A proline lodged within a helix was the landmark of this site on an HxlR family transcriptional regulator from Actinomycetes. Around it ran a long, mostly helical strip of leucines, isoleucines and valines, bordered by charged and polar residues. The binder was a 66-residue minibinder with two helices.

Target sequence: MLQNITGRWGVLVLAALADGTCRFSELRRHIDGVSERMLSQTLQNLERDGLVRRNVLTTIPPHVEYSLTGLGSRITEPLLALITLVEESVPEIVAAQTRHDRAG

Starting binder sequence: DHSPKSSQQAIYDLFEAGAEIMIERLRELEAEGVVNKAGAEELIQMVLDRRAADVKFLDKYFAELN

Here is the predicted structure of the unmutated complex.
């Protein structure tokens, strides 16, 4: 079924960062079901791939934030557009199937 | 094992994962009775068509980096 579990977390992280810079705890709250280990690994992978920037503002106390890079923003835009397209199309399909059922 | 090709492939994999997430969600809506089978299949085909367009977007984008 879904074989790309680490890519799945990546999509969700990019979507969350599209609204702005986030701390680790904010990302964990936004992404239902992700463990600290998986989120940390996902962020590390996205940073390695040039999609996410890790900003260390202070080390004591630790204040680390994550944001999209320019490439990250460019990649995230069509990913979000796919999600939005699907979400907006469901009500249209439901309305069409309701009209069809009543007509027949 | 970080290379430009492996990073580009990771980005293609993100778009594949995005399509898989949406298809799974549509199958759940079908199972819940929110959409019927025909409606689910139509929306799934729309996701697959958008995935093909996203691949073309990525091909063009990476070609421009050369």
């Amino acid at each position: 079924m879904l074989q790309n579990i680490t890519g799945r977390w990546g999509v969700l992280v990019l979507a969350a960062l599209a609204d702005g810079t986030c701390r680790f705890s904010e990302l964990r709250r936004h992404i239902d079901g992700v463990s600290e280990r998986m989120l940390s690994q996902t962020l590390q992978n996205l940073e390695r791939d040039g999609l996410v920037r890790r900003n260390v503002l202070t080390t004591i106390p630790p204040h680390v934030e994550y944001s999209l890079t320019g490439l990250g923003s460019r990649i995230t835009e069509p990913l979000l557009a796919l999600i939005t397209l699907v979400e907006e199309s469901v009500p249209e399909i439901v309305a069409a199937q309701t009209r069809h059922d009543r007509a027949g | 094992d970080h290379s430009p090709k492996s990073s580009q492939q990771a980005i293609y994999d993100l778009f594949e994962a995005g399509a898989e997430i949406m298809i799974e969600r549509l199958r759940e809506l079908e199972a819940e009775g929110v959409v019927n089978k025909a409606g689910a299949e139509e929306l799934i085909q729309m996701v697959l068509d958008r995935r093909a367009a996203d691949v073309k977007f990525l091909d063009k984008y990476f070609a421009e980096l050369n």

The binder's first helix laid I11, L14, F15, I21 and M22 along that strip, while its E24 formed a salt bridge with target R8. The connecting loop reached target Q97, and the second helix ran back past the proline, P78. All structures and effects on binding here were computed, not measured, and reflect how a structure prediction model judged the interface. Each trial made one or two swaps in the parent, meaning the best design up to that point.

The first trial, L14F, enlarged a first-helix leucine that rested against target G7, G10 and V11. Predicted binding was weaker. The phenylalanine kept those neighbours and reached target L46 and L51, but binder E42 and F57 lost their contacts with target I93 and P78. Glycines let a helix approach closely, and a rigid ring there may have shifted the whole binder.

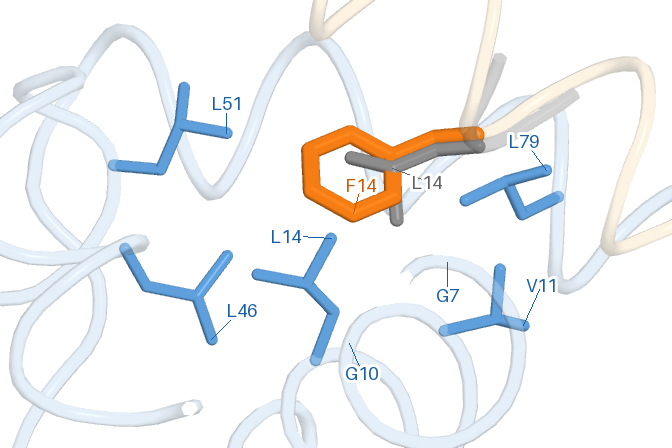
L14F is shown near target G7, G10, V11, L46 and L51, with the old side chain gray, the new one orange and target residues blue. These views use one predicted model apiece and draw its polar contacts as dashes; the text counts only contacts that most of the models share.

In the connecting loop, V34K replaced a valine whose backbone hydrogen-bonded to target Q97. Predicted binding stayed about the same, and the parent was retained. The lysine lacked that bond and only grazed target V94 and Q97, suggesting that the bond contributed little.

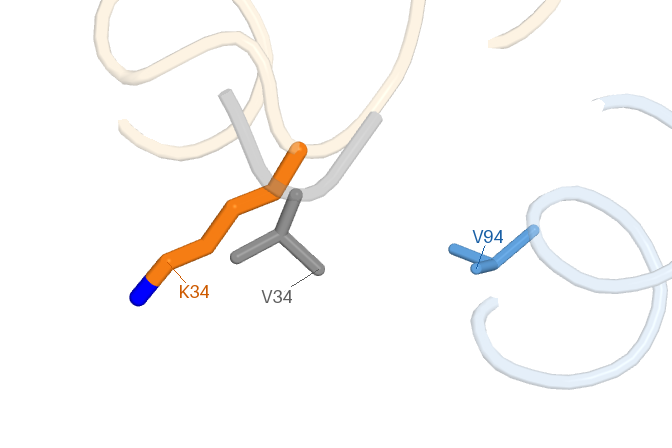
V34K is shown beside target V94.

D13G removed a first-helix aspartate that had only brushed target N4. Predicted binding was stronger, and the swap was carried forward. The glycine had no lasting contact with the target, and binder F57 eased away from target P78, so the contacts did not explain the gain. Removing a poorly paired charge from the edge of the interface was one possible cause.

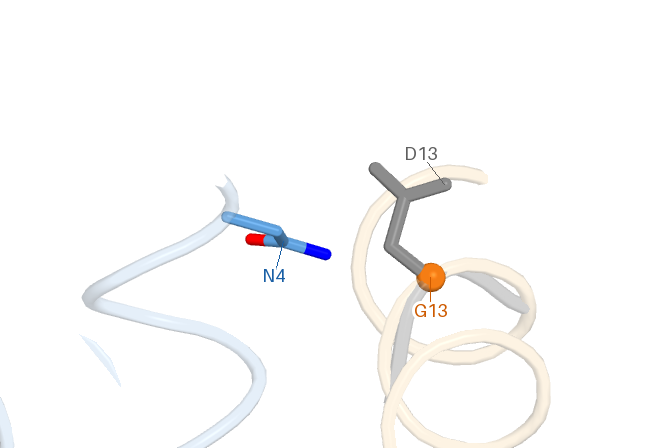
D13G is shown next to target N4.

Near the binder's amino terminus, H2N exchanged a histidine that, in this parent, lay against target R48 and hydrogen-bonded to it. The trial left predicted binding essentially unchanged and was set aside. Asparagine stayed against R48 without the bond, which was probably worth little where water could compete for it.

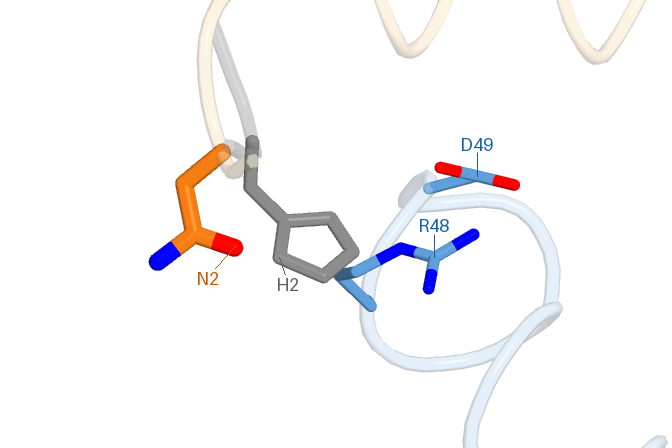
H2N is shown with target R48 and D49.

A17Q put a longer, polar side chain where a first-helix alanine had met target G7 and R8. There was no real change in predicted binding, so alanine stayed. The glutamine kept only the G7 contact, apparently finding room without adding anything useful.

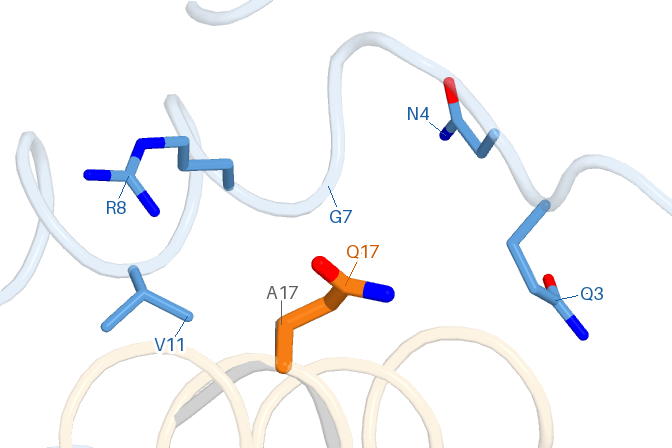
A17Q is shown among target Q3, N4, G7, R8 and V11.

The next trial paired G39I with F57Y on the second helix, where the glycine had lightly touched target I93 and the phenylalanine target P78. Together they weakened predicted binding. The isoleucine pressed against target I93 and Q97, and the tyrosine skimmed target R74. Meanwhile binder N36 lost its backbone hydrogen bond to Q97, and binder E42 and L43 parted from target I93 and S89, respectively. Bulk at position 39 may have pried this end away, although neither swap was tested alone.

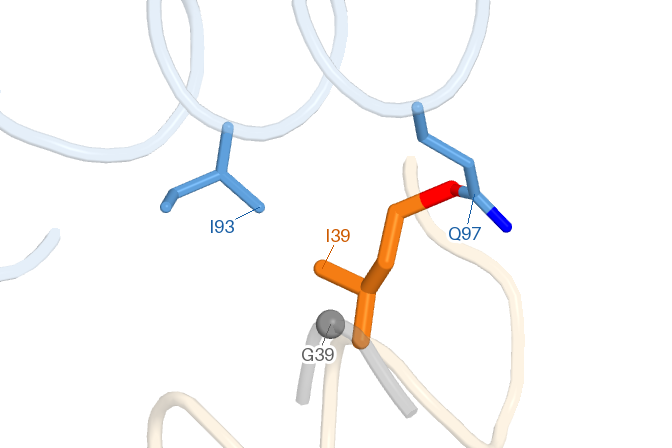
G39I is shown with target I93 and Q97.

D1N and I21V were also made together. The terminal aspartate had made glancing contact with target R48, while the first-helix isoleucine sat against target R8 and V11. Predicted binding came out weaker. The asparagine remained just as peripheral, but the valine no longer reached V11. Binder L14 also lost touch with the target's own L14, though binder F57 regained target P78. Shortening the side chain at position 21 seemed the likelier cause, without being isolated.

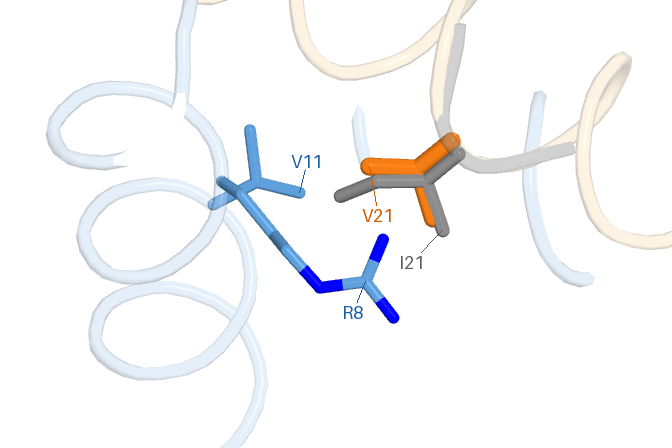
I21V is shown against target R8 and V11.

On the second helix, E42D shortened a glutamate lying against target I93, and F57R replaced the ring at the fringe of target P78. Predicted binding held roughly level, and neither swap was kept. The aspartate scarcely reached I93 and the arginine found no stable partner, which suggested that this parent depended little on either original contact.

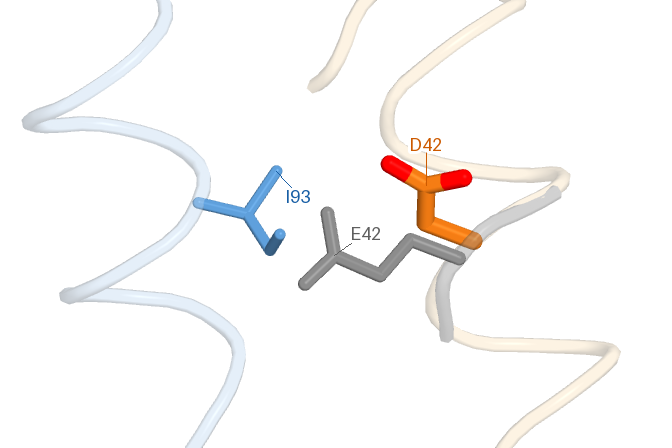
E42D is shown beside target I93.

F15R placed a charge on the first helix where a phenylalanine had covered target I75, P78 and L79. Predicted binding was far weaker. The binder could no longer be placed on the target with confidence, so there were no new contacts to interpret. Most likely this nonpolar patch offered nothing to repay the cost of stripping water from an arginine.

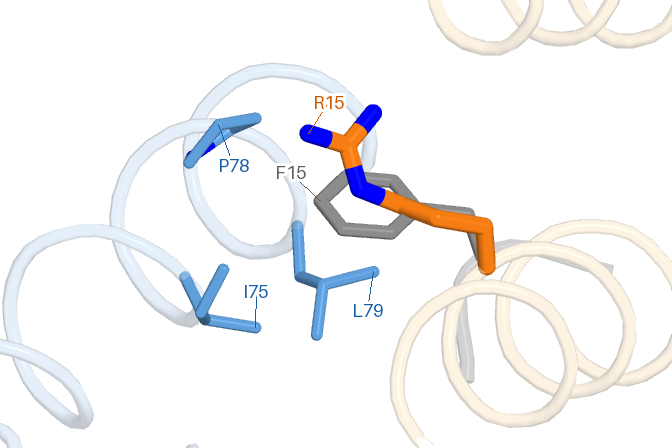
F15R is shown with target I75, P78 and L79.

Another trial combined I21Q with V35Y. The isoleucine had contacted target R8 and V11, and the loop valine had been just within reach of target V90, V94 and Q97. The pair gave weaker predicted binding. Glutamine stayed against R8 and hydrogen-bonded to its backbone but gave up V11, while tyrosine settled on V90. As with valine at position 21, losing the nonpolar contact with V11 was a plausible cost, though the tyrosine could have shared the blame.

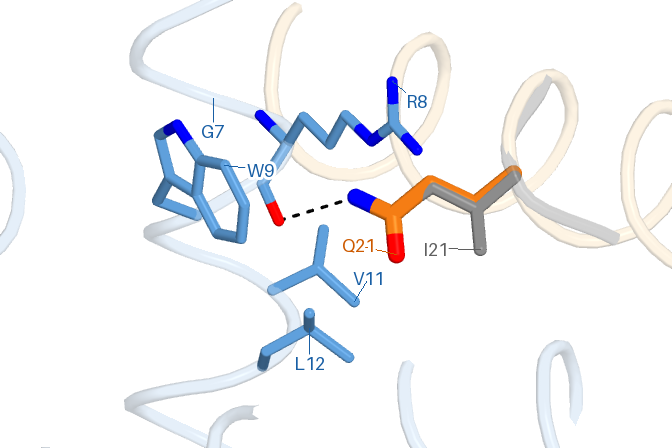
I21Q is shown among target G7, R8, W9, V11 and L12.

I11M changed a first-helix isoleucine that nestled against target L51 and I75. This variant was predicted to bind more weakly. Methionine kept both contacts and added target L71, so a tally of neighbours would have misled. Perhaps the branched, less flexible isoleucine fitted the spot more snugly.

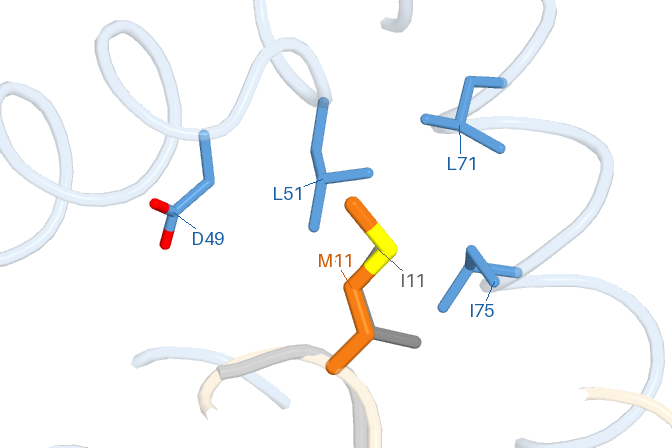
I11M is shown with target D49, L51, L71 and I75.

A10F and D54H altered one residue on each helix, an alanine in faint contact with target D49 and an aspartate in faint contact with target P78. Predicted binding became much weaker. The phenylalanine reached target T6 and L46, and the histidine met target P78 and L82, hydrogen-bonding to the proline's backbone. Binder F57 also moved onto P78, but binder L14 separated from target L14. Two larger side chains may have disturbed the seating of the helices, though their effects could not be separated.

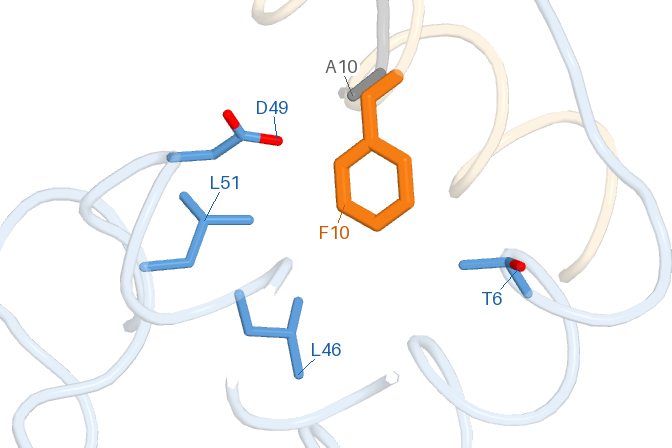
A10F is shown near target T6, L46, D49 and L51.

I21M, made alone, replaced the isoleucine on target R8 and V11 with an unbranched side chain. Predicted binding strengthened, and this design became the parent. Methionine held both contacts and extended to target L12, while binder R25 gained a salt bridge with target E87. Nonpolar reach appeared to matter here, a reading that also fitted the shorter valine and the polar glutamine.

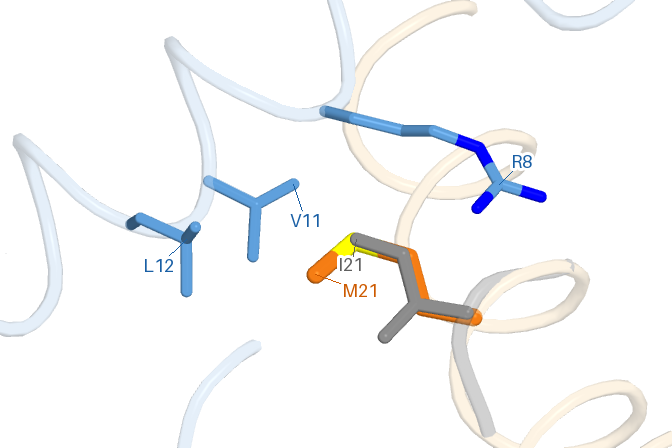
I21M is shown against target R8, V11 and L12.

L26A trimmed a first-helix leucine resting on target V86, and in the same trial F57W enlarged the second-helix ring, which in this parent lay on target P78. The result was stronger predicted binding, and both swaps were carried forward. The alanine hardly reached V86, whereas the tryptophan spanned target I75 and P78. Binder L43 moved from target V90 to V86, binder V35 met target I93, and binder R50 hydrogen-bonded to the backbone of P78. The broader ring may have covered more nonpolar surface while the alanine let the helices resettle, but the credit belonged to the pair.

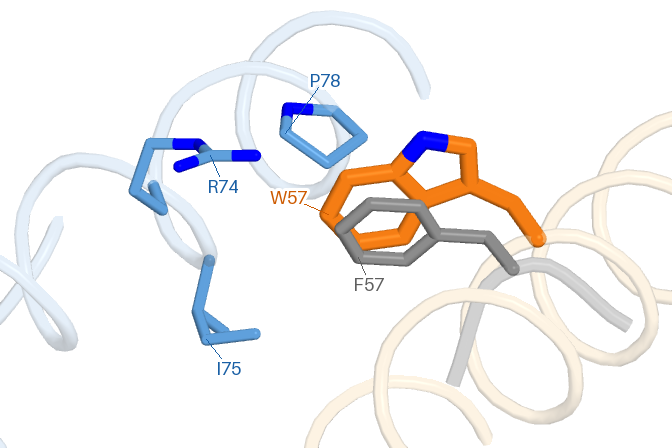
F57W is shown with target R74, I75 and P78.

K60A removed a second-helix lysine that had no persistent contact with the target. Predicted binding was much as before, and the parent stood. The alanine found no partner either. Binder E20 gained a hydrogen bond to target N4 and a salt bridge with target R8, apparently to little effect.

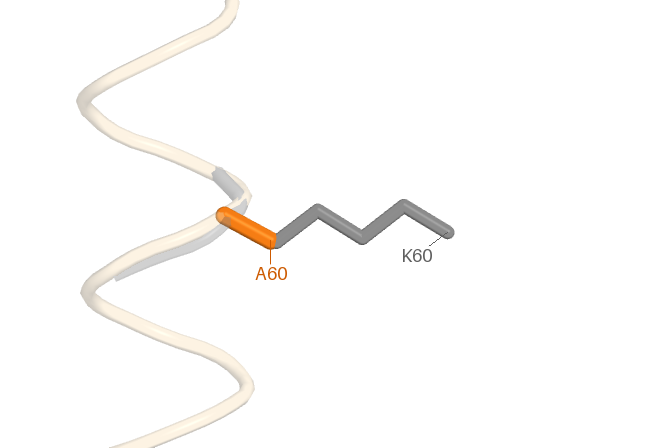
K60A is shown with no target residue close enough to be drawn.

M46Y put a ring on the second helix where methionine had lain across target L85 and S89. It made no appreciable difference to predicted binding and was not adopted. Tyrosine kept both neighbours, added target I93 and hydrogen-bonded to target E92. These additions may only have offset the cost of accommodating a larger, more polar group.

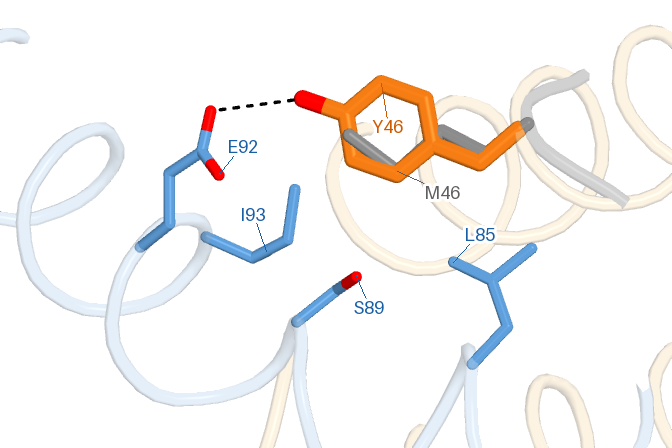
M46Y is shown among target L85, S89, E92 and I93.

Early in the first helix, S7R replaced a serine that touched target D49 and hydrogen-bonded to it. Predicted binding was comparable to the parent's, so serine remained. The arginine lay against D49 with neither that bond nor a salt bridge, a reminder that opposite charges need suitable geometry to pair.

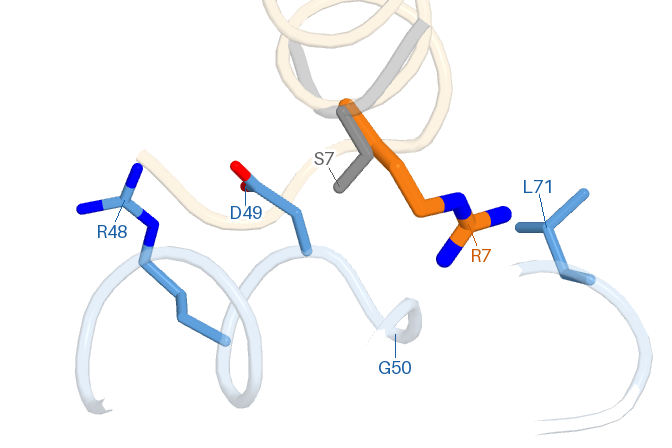
S7R is shown near target R48, D49, G50 and L71.

M22F exchanged a first-helix methionine seated on target I83 and V86. Far weaker predicted binding followed. The ring kept those contacts and added target L82, binder L29 and L43 picked up target V90, and binder E20 bonded to target N4. However, binder R25 lost its salt bridge with target E87, binder R50 its bond to target P78, and binder L43 its contact with target S89. A stiff ring probably forced a rearrangement that the pliable methionine had avoided.

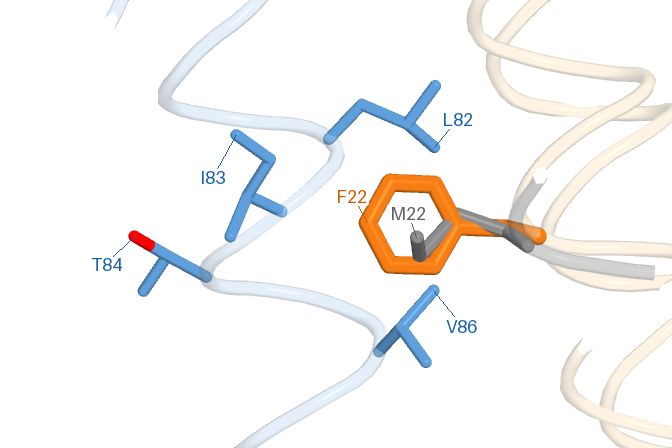
M22F is shown with target L82, I83, T84 and V86.

The best design overall carried D13G, I21M, L26A and F57W. Its predicted binding was far stronger than that of the start, and its interface was modelled with confidence.

Final binder sequence: DHSPKSSQQAIYGLFEAGAEMMIERARELEAEGVVNKAGAEELIQMVLDRRAADVKWLDKYFAELN

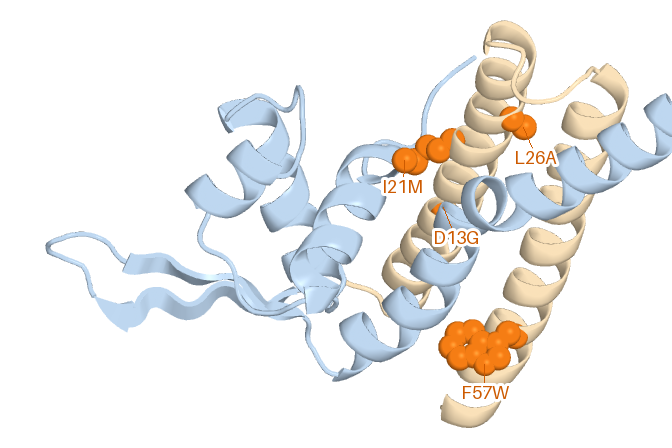
The whole final complex is shown with the target pale blue, the binder pale orange and the side chains that differ from the start as orange spheres.

Against this target, the predictions favored a closely fitted nonpolar face on the binder's first helix. That meant isoleucine at position 11 against target L51 and I75, leucine at 14 over the target's glycines, and phenylalanine at 15 on the patch around target P78. Flexible methionines suited positions 21 and 22, one reaching target V11 and L12, the other target I83 and V86. Glycine was preferred to aspartate at 13, and tryptophan at 57 was favored together with alanine at 26. Around this core, binder E24 and R25 paired with target R8 and E87, and binder N36 and R50 hydrogen-bonded to target Q97 and P78, although none of these was tested directly.

The predictions argued against a charge at binder position 15 and against rings at 14 or 22. Less certainly, because those swaps came in pairs, they disfavored short or polar side chains at 21 and extra bulk at 10, 39 or 54. Most changes around the rim made little difference, and added contacts tended not to help predicted binding when they came at the expense of the fit elsewhere.